Engineer: The target is the small ribosomal subunit biogenesis GTPase RsgA from Fusobacteriaceae.

Target sequence: MNNYRVISVGKNIYKISNGTEEINAVITGKMAYEKVFPVVGDYVVVSEEKQIIDILPRKTKLSRKAAGKDMREQVIVSNIDYIFIVTSLNKDFNIKRLERYLTLVYDSGAAPAFILTKADLEDNISEKVSELESIAFGVPIHVVSSYEEKGIDEVKSYLKDNITIALIGSSGVGKSTLINKLIGEDIIKTLSIRESDAKGRHTTTSREIFKVGNGFIIDTPGMRELQIWNGDTDTAFKDVEELALQCRFSDCTHTSEPGCAVIKAVESGEISQERLDNYFKLKKEIVNTQNKLLHGHKFMEKEKVKNMMGSLSARKKLSNK

Starting minibinder: MITFLEFLRRLARKGLIKKKWPGLTPEQQHKKQDFLREFYKEGREPTAEEVREYLAWLRRRRR

The predicted pose of the binder on its target:
């Protein structure tokens, strides 16, 4: 089969692999004109000139919906078979957040599975498993202790038959440790050393799909964006976003604009400057993730920042109906 | 339009699916999810007989 898979997306260039060789490719002018852009995970058809000419149908896809109606769906990553929802058993366990992650996974078409980490730090495992089972109809639940390496083999058993997995979960739940154990540090180091071979030092495309045994693991900035945005809205910046709907100008950046409700809330003490600073930090991380996903849109990077701010406007439009 | 998760909740409330399906491998549970998703796409619920027949098919082991 002459099908290649997109393993990373850079600025106007795609690293693709057929399992034997890796090449850098661009899309056709027709694809760019029709705004048909590959994402990590896509299987693509490549011409003899090493140009991407088509994207094969996606079996699954993770998307972020743009502000307003569904006409601006942005596919972030595709063709993941299983998405593991990772949470710690100690202080990160939050049923509402886990439900939101579950909804995200189901909407992609992928199969969910839960990984409960830090089992050695928690005495009421069976109660938390029971809570999770109340929202997770027939979803596998794997209890894993990274310190004792218990449960790792169950997760490794998914990496067969070209199955692609990915992991989502809050920071600090042990996700990075688990990914490293699944991938192996030597594999990651080997890939990092070879990043410079094709394009010189500091290539703008980094590998986001890792072959592990007979399967694949995807770890992309786009997935980190999705987990942040779909994470715990009780701890997200809902208060800041609701205030932003009250700003005088719909494109307010909350920095110095007259009539900014967010600035006024900081001045009055309703929210702290530290909280606002953390909000901007999160928005910057989201923008950087979006820019990586939209490298085929050469001048749209600033427009995507504006569209992020437009998400606040879209919430205003939805709530006004 | 309801989400697939809400569709599954409705089936569970009607006793058509259970919170736990012991004896199924992850691959079999994935196939069960796909089976239910086809009904979701069609906008109808499976009958109890359809669920029973599919589970029997999933659990059949070639000797």
């Amino acid at each position: 089969m002459n099908n290649y898979r997109v393993i990373s997306v850079g600025k106007n260039i795609y690293k693709i692999s057929n399992g034997t060789e890796e090449i850098n490719a661009v899309i056709t002018g027709k694809m760019a004109y029709e705004k048909v852009f590959p994402v990590v995970g896509d299987y693509v058809v490549v011409s003899e000139e090493k140009q991407i000419i088509d994207i094969l149908p996606r079996k699954t896809k993770l998307s972020r919906k743009a502000a307003g109606k569904d006409m601006r769906e942005q596919v972030i990553v595709s063709n993941i078979d299983y998405i593991f929802i990772v949470t710690s058993l100690n202080k990160d366990f939050n049923i509402k957040r886990l439900e939101r992650y579950l909804t995200l996974v189901y909407d992609s078409g992928a199969a969910p599975a839960f990984i409960l980490t830090k089992a050695d730090l928690e005495d009421n495992i069976s109660e938390k498993v029971s809570e999770l089972e109340s929202i997770a109809f027939g979803v596998p639940i794997h209890v894993v202790s990274s310190y004792e390496e218990k449960g790792i083999d169950e997760v490794k058993s998914y990496l067969k038959d070209n199955i692609t997995i990915a992991l989502i979960g809050s920071s600090g739940v042990g996700k990075s440790t688990l990914i490293n154990k699944l991938i192996g540090e030597d594999i990651i180091k080997t890939l990092s050393i070879r990043e410079s071979d094709a394009k010189g030092r500091h290539t703008t495309t980094s590998r986001e799909i890792f072959k592990v045994g007979n399967g694949f693991i995807i770890d992309t900035p786009g997935m980190r964006e999705l987990q942040i945005w779909n994470g715990d809205t009780d701890t997200a910046f809902k208060d800041v976003e609701e205030l932003a709907l009250q700003c005088r100008f719909s494109d307010c950046t909350h920095t110095s604009e007259p009539g900014c409700a967010v600035i006024k809330a900081v001045e009055s003490g309703e929210i702290s400057q530290e909280r606002l600073d953390n909000y901007f930090k999160l928005k910057k991380e989201i923008v950087n993730t979006q820019n990586k996903l939209l490298h085929g849109h050469k001048f749209m990077e600033k427009e995507k920042v504006k569209n992020m701010m437009g998400s606040l406007s879209a919430r205003k439009k939805l709530s006004n109906k | 339009m309801i989400t697939f998760l809400e569709f599954l909740r409705r089936l569970a409330r009607k006793g058509l699916i259970k919170k736990k399906w012991p004896g199924l491998t992850p691959e079999q549970q994935h196939k069960k999810q796909d089976f239910l998703r086809e009904f979701y796409k069609e906008g109808r619920e499976p009958t109890a007989e359809e669920v029973r027949e599919y589970l029997a098919w999933l659990r059949r082991r070639r000797r």

Analyst: Every structure and every effect on binding discussed here comes from computation, not from measurement.

Engineer: The first step is H to E at binder position 30, in helix 2, where the histidine rests against the target's Y82 and A111. What happens?

Analyst: The replacement is predicted to impair binding, so the starting design remains the current lead. No reliable pose emerges, leaving no contacts to explain why, though a carboxylate may suit that aromatic and aliphatic patch poorly.

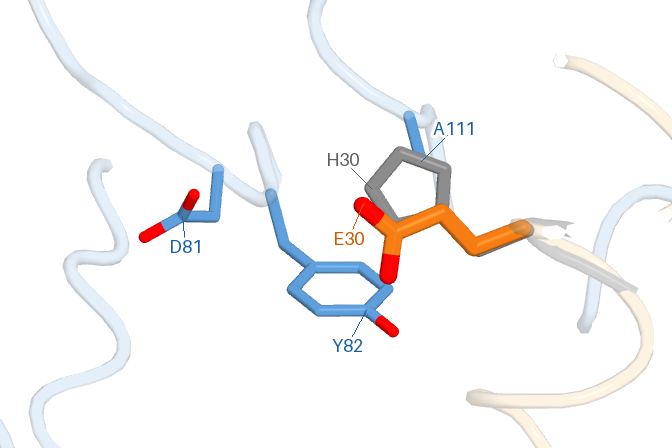
H to E at position 30, overlaid on the earlier pose, with the old side chain gray, the new one orange and target D81, Y82 and A111 blue. Throughout, dashed lines are the polar contacts of just the one model drawn; some don't hold up in repeat predictions, and the text doesn't count them.

Engineer: What about E to D at position 27? This helix 2 glutamate forms a salt bridge with target K160 but lies near the negative D161.

Analyst: Predicted binding is essentially unchanged, and the replacement is not kept. Both charge interactions give way to a backbone hydrogen bond to target Y82, so gains and losses may cancel.

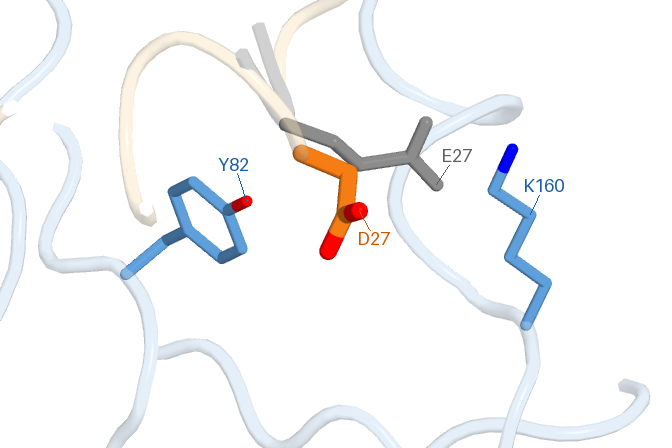
E to D at position 27, with target Y82 and K160.

Engineer: And T to H at position 3, a loop residue that only grazes target T103?

Analyst: That is predicted to improve binding greatly, and it becomes the current lead. H3 lies against target T103 and D107 and hydrogen-bonds to D107, as does the backbone of binder F4. Binder K19 and K32 gain hydrogen bonds to the target backbone, while Q33 loses one. The imidazole probably anchors the start of helix 1.

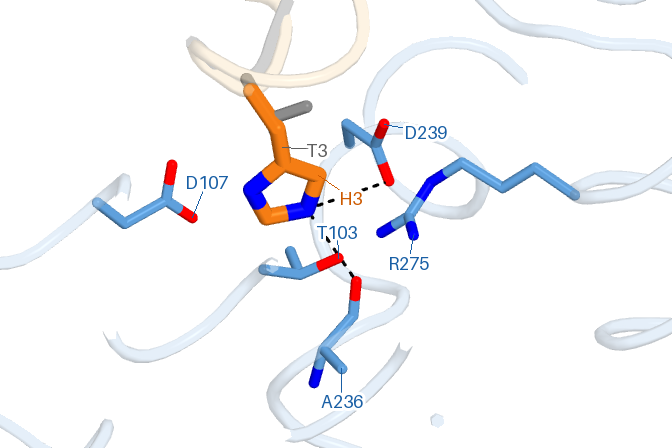
T to H at position 3, overlaid on the new pose, with target residues including T103 and D107.

Engineer: Next is L to I at position 8, in helix 1. The leucine touches target Y106 and F137.

Analyst: It is predicted to impair binding severely. I8 keeps F137 but loses Y106, and binder F4 loses its bond to target D107. Branching nearer the backbone probably stops the side chain from spanning both rings.

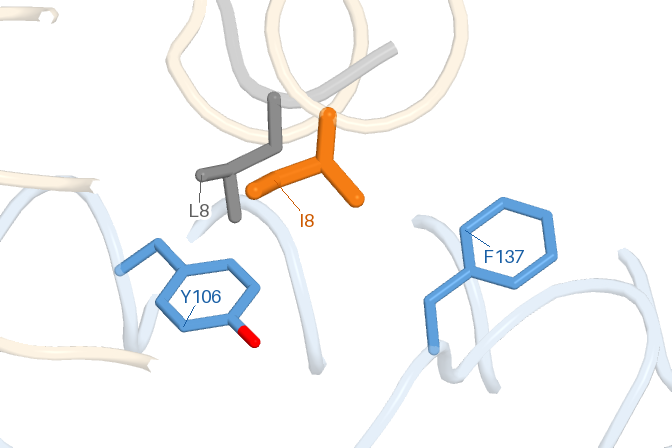
L to I at position 8, with target Y106 and F137.

Engineer: How does E to L at position 6 fare? That helix 1 glutamate has no lasting target contact.

Analyst: This step is predicted to impair binding. L6 brushes target C247, and the binder's first two residues reach target S250 and R248, while binder K32 loses its bond to the backbone of target F137. These contacts do not clearly explain the result.

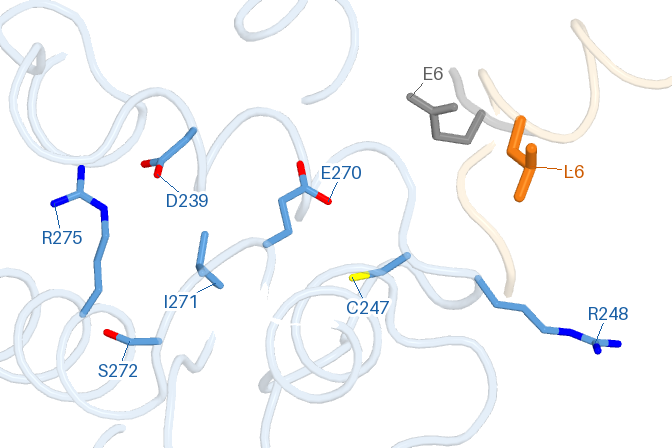
E to L at position 6, with target residues including C247 and R248.

Engineer: Now a combination: L to M at positions 5 and 8, R to W at 9, and E to S at 27. Both leucines touch target Y106 and F137, and L5 also meets L102. R9 pairs with target E99 and lies on F137, while E27 skims Y82 and K160.

Analyst: Together they are predicted to impair binding greatly. M5 trades target F137 for E99 and T103, and M8 hardly reaches either ring. W9 bonds to the backbone of target I135 but forms no salt bridge, and the S27 backbone bonds to target Y82. Binder H3 also loses its contacts. Helix 1 probably sits less well, but no single replacement can be blamed.

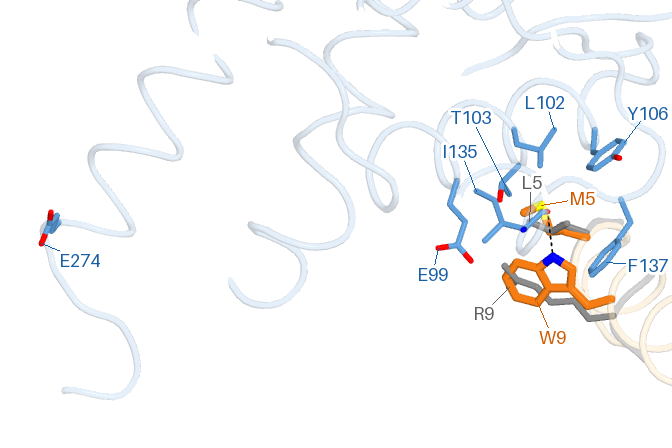
L to M at position 5 and R to W at 9, with target residues including E99, Y106 and F137.

Engineer: What of K to R at position 20 with R to Y at 37? The loop lysine lies against target E133 in a salt bridge. The helix 2 arginine touches target G109 and bonds to the Y106 backbone.

Analyst: The pair is predicted to impair binding sharply. R20 keeps the salt bridge, but Y37 finds no stable partner. The binder shifts and loses contacts from positions 3 to 5, which may account for the drop.

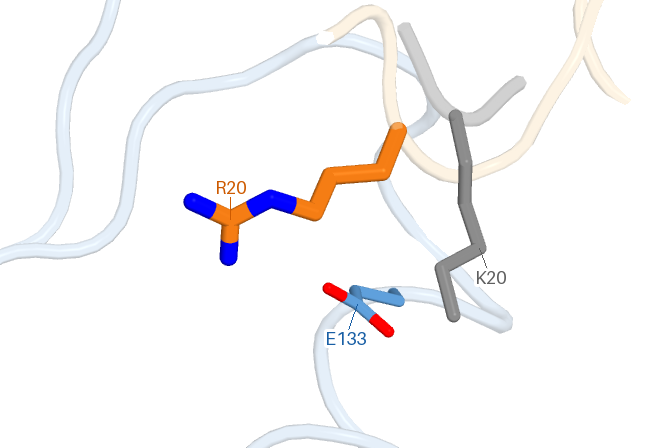
K to R at position 20, with target E133.

Engineer: Suppose those two replacements come with W to E at position 21 and P to I at 26. The loop tryptophan grazes target F137 and G138, and the helix 2 proline sits on P140 and Y158.

Analyst: This set is predicted to improve binding, and all four enter the current lead. I26 keeps the proline's partners and adds target Y82. Y37 now lies against target D107 and G109 and bonds to the D107 backbone. R20 keeps the salt bridge, and E21 has no steady contact. Given the previous step, position 21, 26 or both make the difference, perhaps through isoleucine's broader hydrophobic reach.

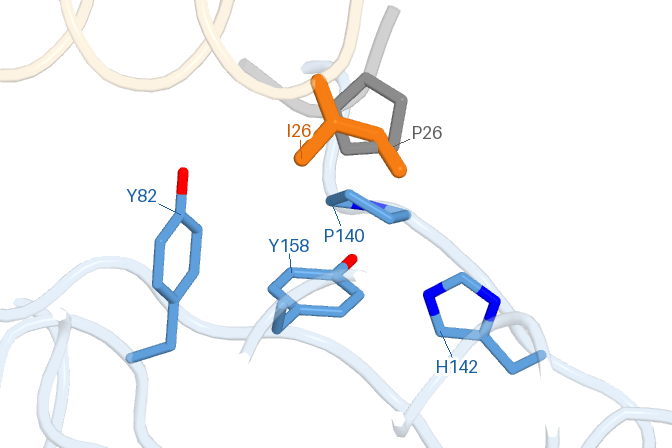
P to I at position 26, with target Y82, P140, H142 and Y158.

Engineer: Then R to V at position 20 and H to R at 30? R20 pairs with target E133, while H30 now touches target D81, Y82 and A111 and hydrogen-bonds to Y82.

Analyst: These are predicted to improve binding, and both join the current lead. V20 gives up the salt bridge and merely brushes target G138, while binder K19 regains packing against target S134. R30 retains the Y82 and A111 interactions despite the target's positive K59 nearby. The E133 bridge seems dispensable, but neither replacement can be credited alone.

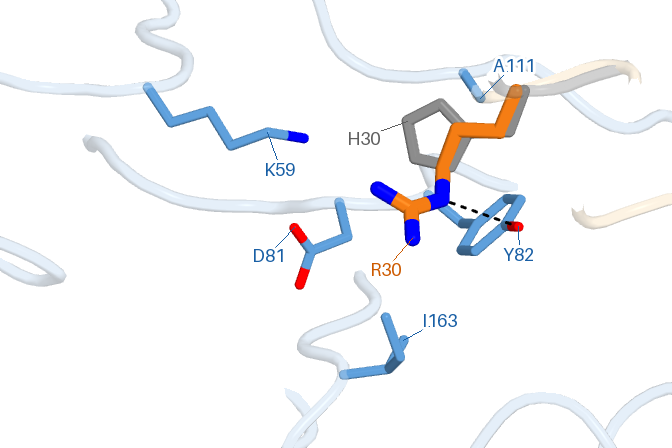
H to R at position 30, with target K59, D81, Y82, A111 and I163.

Engineer: In helix 2, what about D to E at position 34 and Y to D at 40? D34 forms a salt bridge with target K59, and Y40 lightly touches target D107.

Analyst: They are predicted to impair binding substantially. Neither new residue holds a contact, and binder H3 and Y37 lose packing against target D107. A new negative charge near D107 may disturb that region.

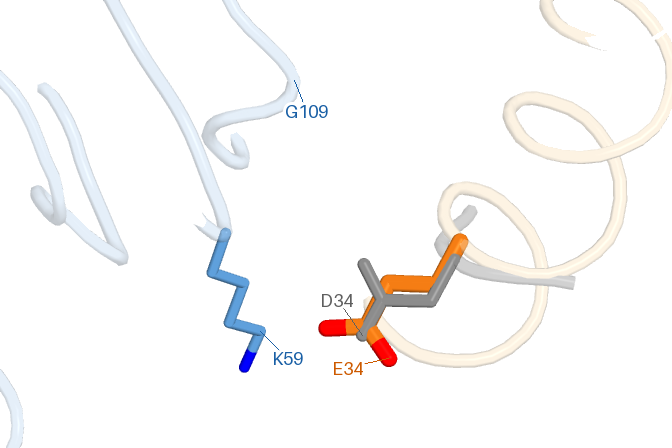
D to E at position 34, with target K59 and G109.

Engineer: Take F to Y at position 4 with L to M at 5. F4 rests on target Y106 and bonds to D107 through its backbone. L5 touches target L102, Y106 and F137.

Analyst: This step is predicted to impair binding greatly. Y4 preserves its contacts, but M5 again swaps target F137 for T103, and binder A12 also loses F137. Poorer coverage of that ring is a plausible cause, although the added hydroxyl could contribute.

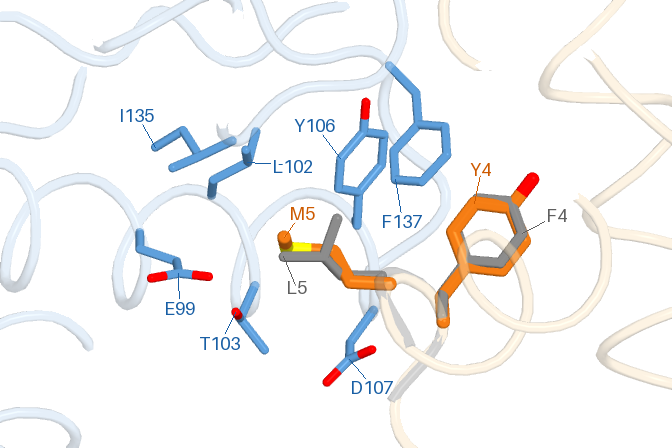
F to Y at position 4 and L to M at 5, with target residues including L102, Y106 and F137.

Engineer: What does H to Y at position 3 do? The histidine touches target T103 and D107 and hydrogen-bonds to the latter.

Analyst: Tyrosine is predicted to impair binding. It keeps only T103, suggesting that a ring alone is insufficient and that engaging D107 matters.

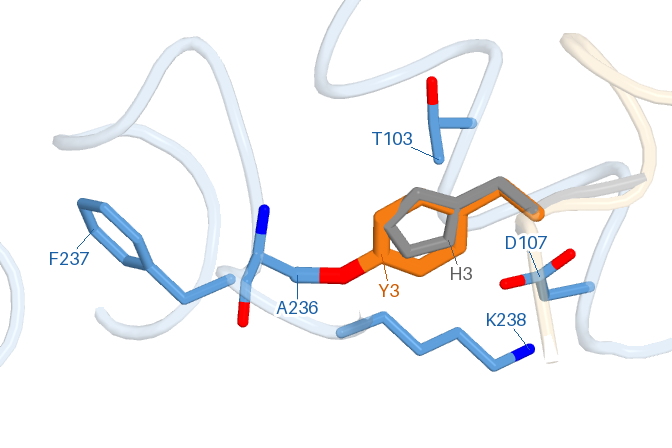
H to Y at position 3, overlaid on the new pose, with target residues including T103 and D107.

Engineer: And D to Q at position 34, the salt-bridge partner of target K59?

Analyst: Predicted binding stays about level, and the current lead keeps D34. Q34 makes no steady contact, but binder R30 is also no longer close to K59. Less repulsion may offset the lost attraction.

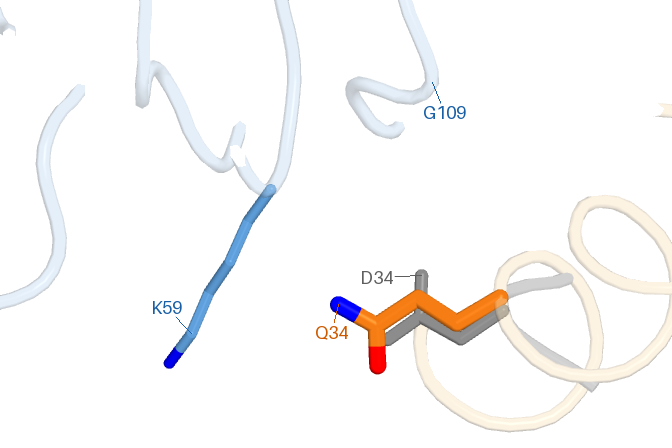
D to Q at position 34, with target K59 and G109.

Engineer: Consider H to T at position 3, V to R at 20, I to P at 26 and R to F at 30. On the target, H3 engages T103 and D107, V20 grazes G138, I26 covers Y82, P140 and Y158, and R30 meets Y82 and A111.

Analyst: The combination is predicted to impair binding severely. R20 restores the bridge to target E133, but T3 loses D107 and P26 loses Y82. F30 touches target K59, Y82 and A111 without the hydrogen bond. Binder F4 and Y37 also lose their bonds to D107, so that network's collapse probably contributes.

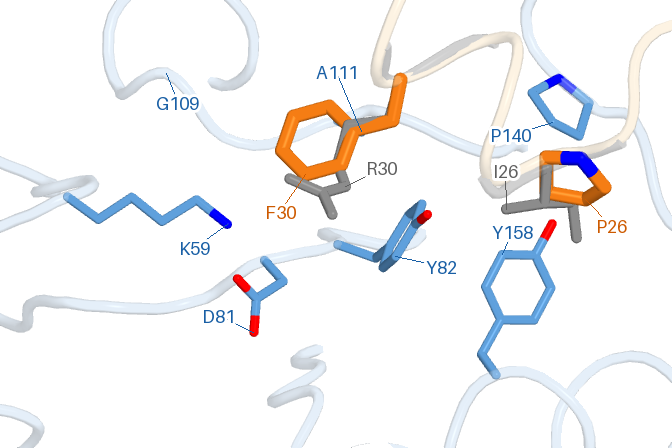
R to F at position 30 and I to P at 26, overlaid on the new pose, with target residues including Y82, A111 and P140.

Engineer: How about H to Y at position 3, L to W at 5, R to M at 9 and E to F at 27? On the target, H3 holds T103 and D107, L5 touches L102, Y106 and F137, R9 meets E99 and F137, and E27 skims Y82.

Analyst: These are predicted to impair binding greatly. There is no trustworthy pose from which to read contacts, though crowding at position 5 and the loss of polar partners are possible causes.

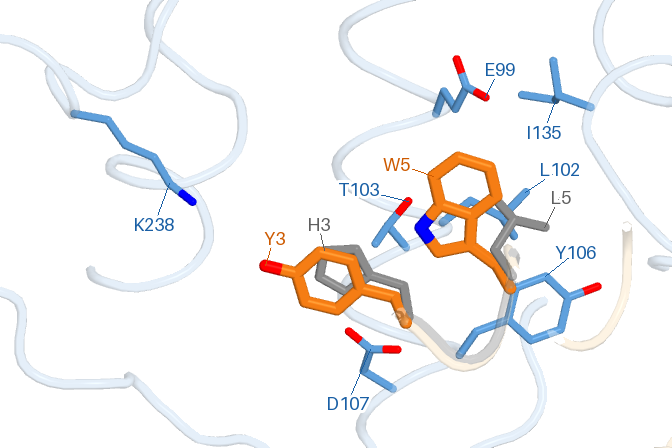
L to W at position 5 and H to Y at 3, overlaid on the earlier pose, with target residues including L102, Y106 and D107.

Engineer: Which design comes out best?

Analyst: The one carrying T to H at position 3, K to V at 20, W to E at 21, P to I at 26, H to R at 30 and R to Y at 37. Its modelled interface is confident, and together these replacements are predicted to improve binding greatly over the start.

Final sequence: MIHFLEFLRRLARKGLIKKVEPGLTIEQQRKKQDFLYEFYKEGREPTAEEVREYLAWLRRRRR

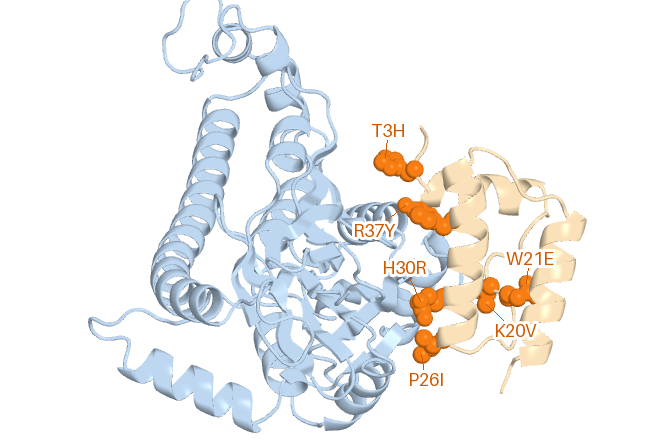
The final complex, with the target pale blue, the binder pale orange and side chains that differ from the start as orange spheres.

Engineer: So what does this target want from a binder?

Analyst: The predictions favor hydrogen bonds around target D107, supplied by binder H3, the F4 backbone and Y37, though that tyrosine is tolerated here only alongside the changes at 21 and 26. They also favor hydrophobic cover over target Y106 and F137 from binder F4, L5 and L8, with R9 pairing with target E99. In helix 2, they lean toward an aliphatic residue at 26 and a hydrogen-bond donor at 30, both against target Y82, although neither is isolated by a favorable single replacement.

Salt bridges to target E133, K160 and K59 appear optional. The predictions disfavor isoleucine at binder position 8, leucine at 6, glutamate at 30, and combinations that loosen the hold on target D107 or F137.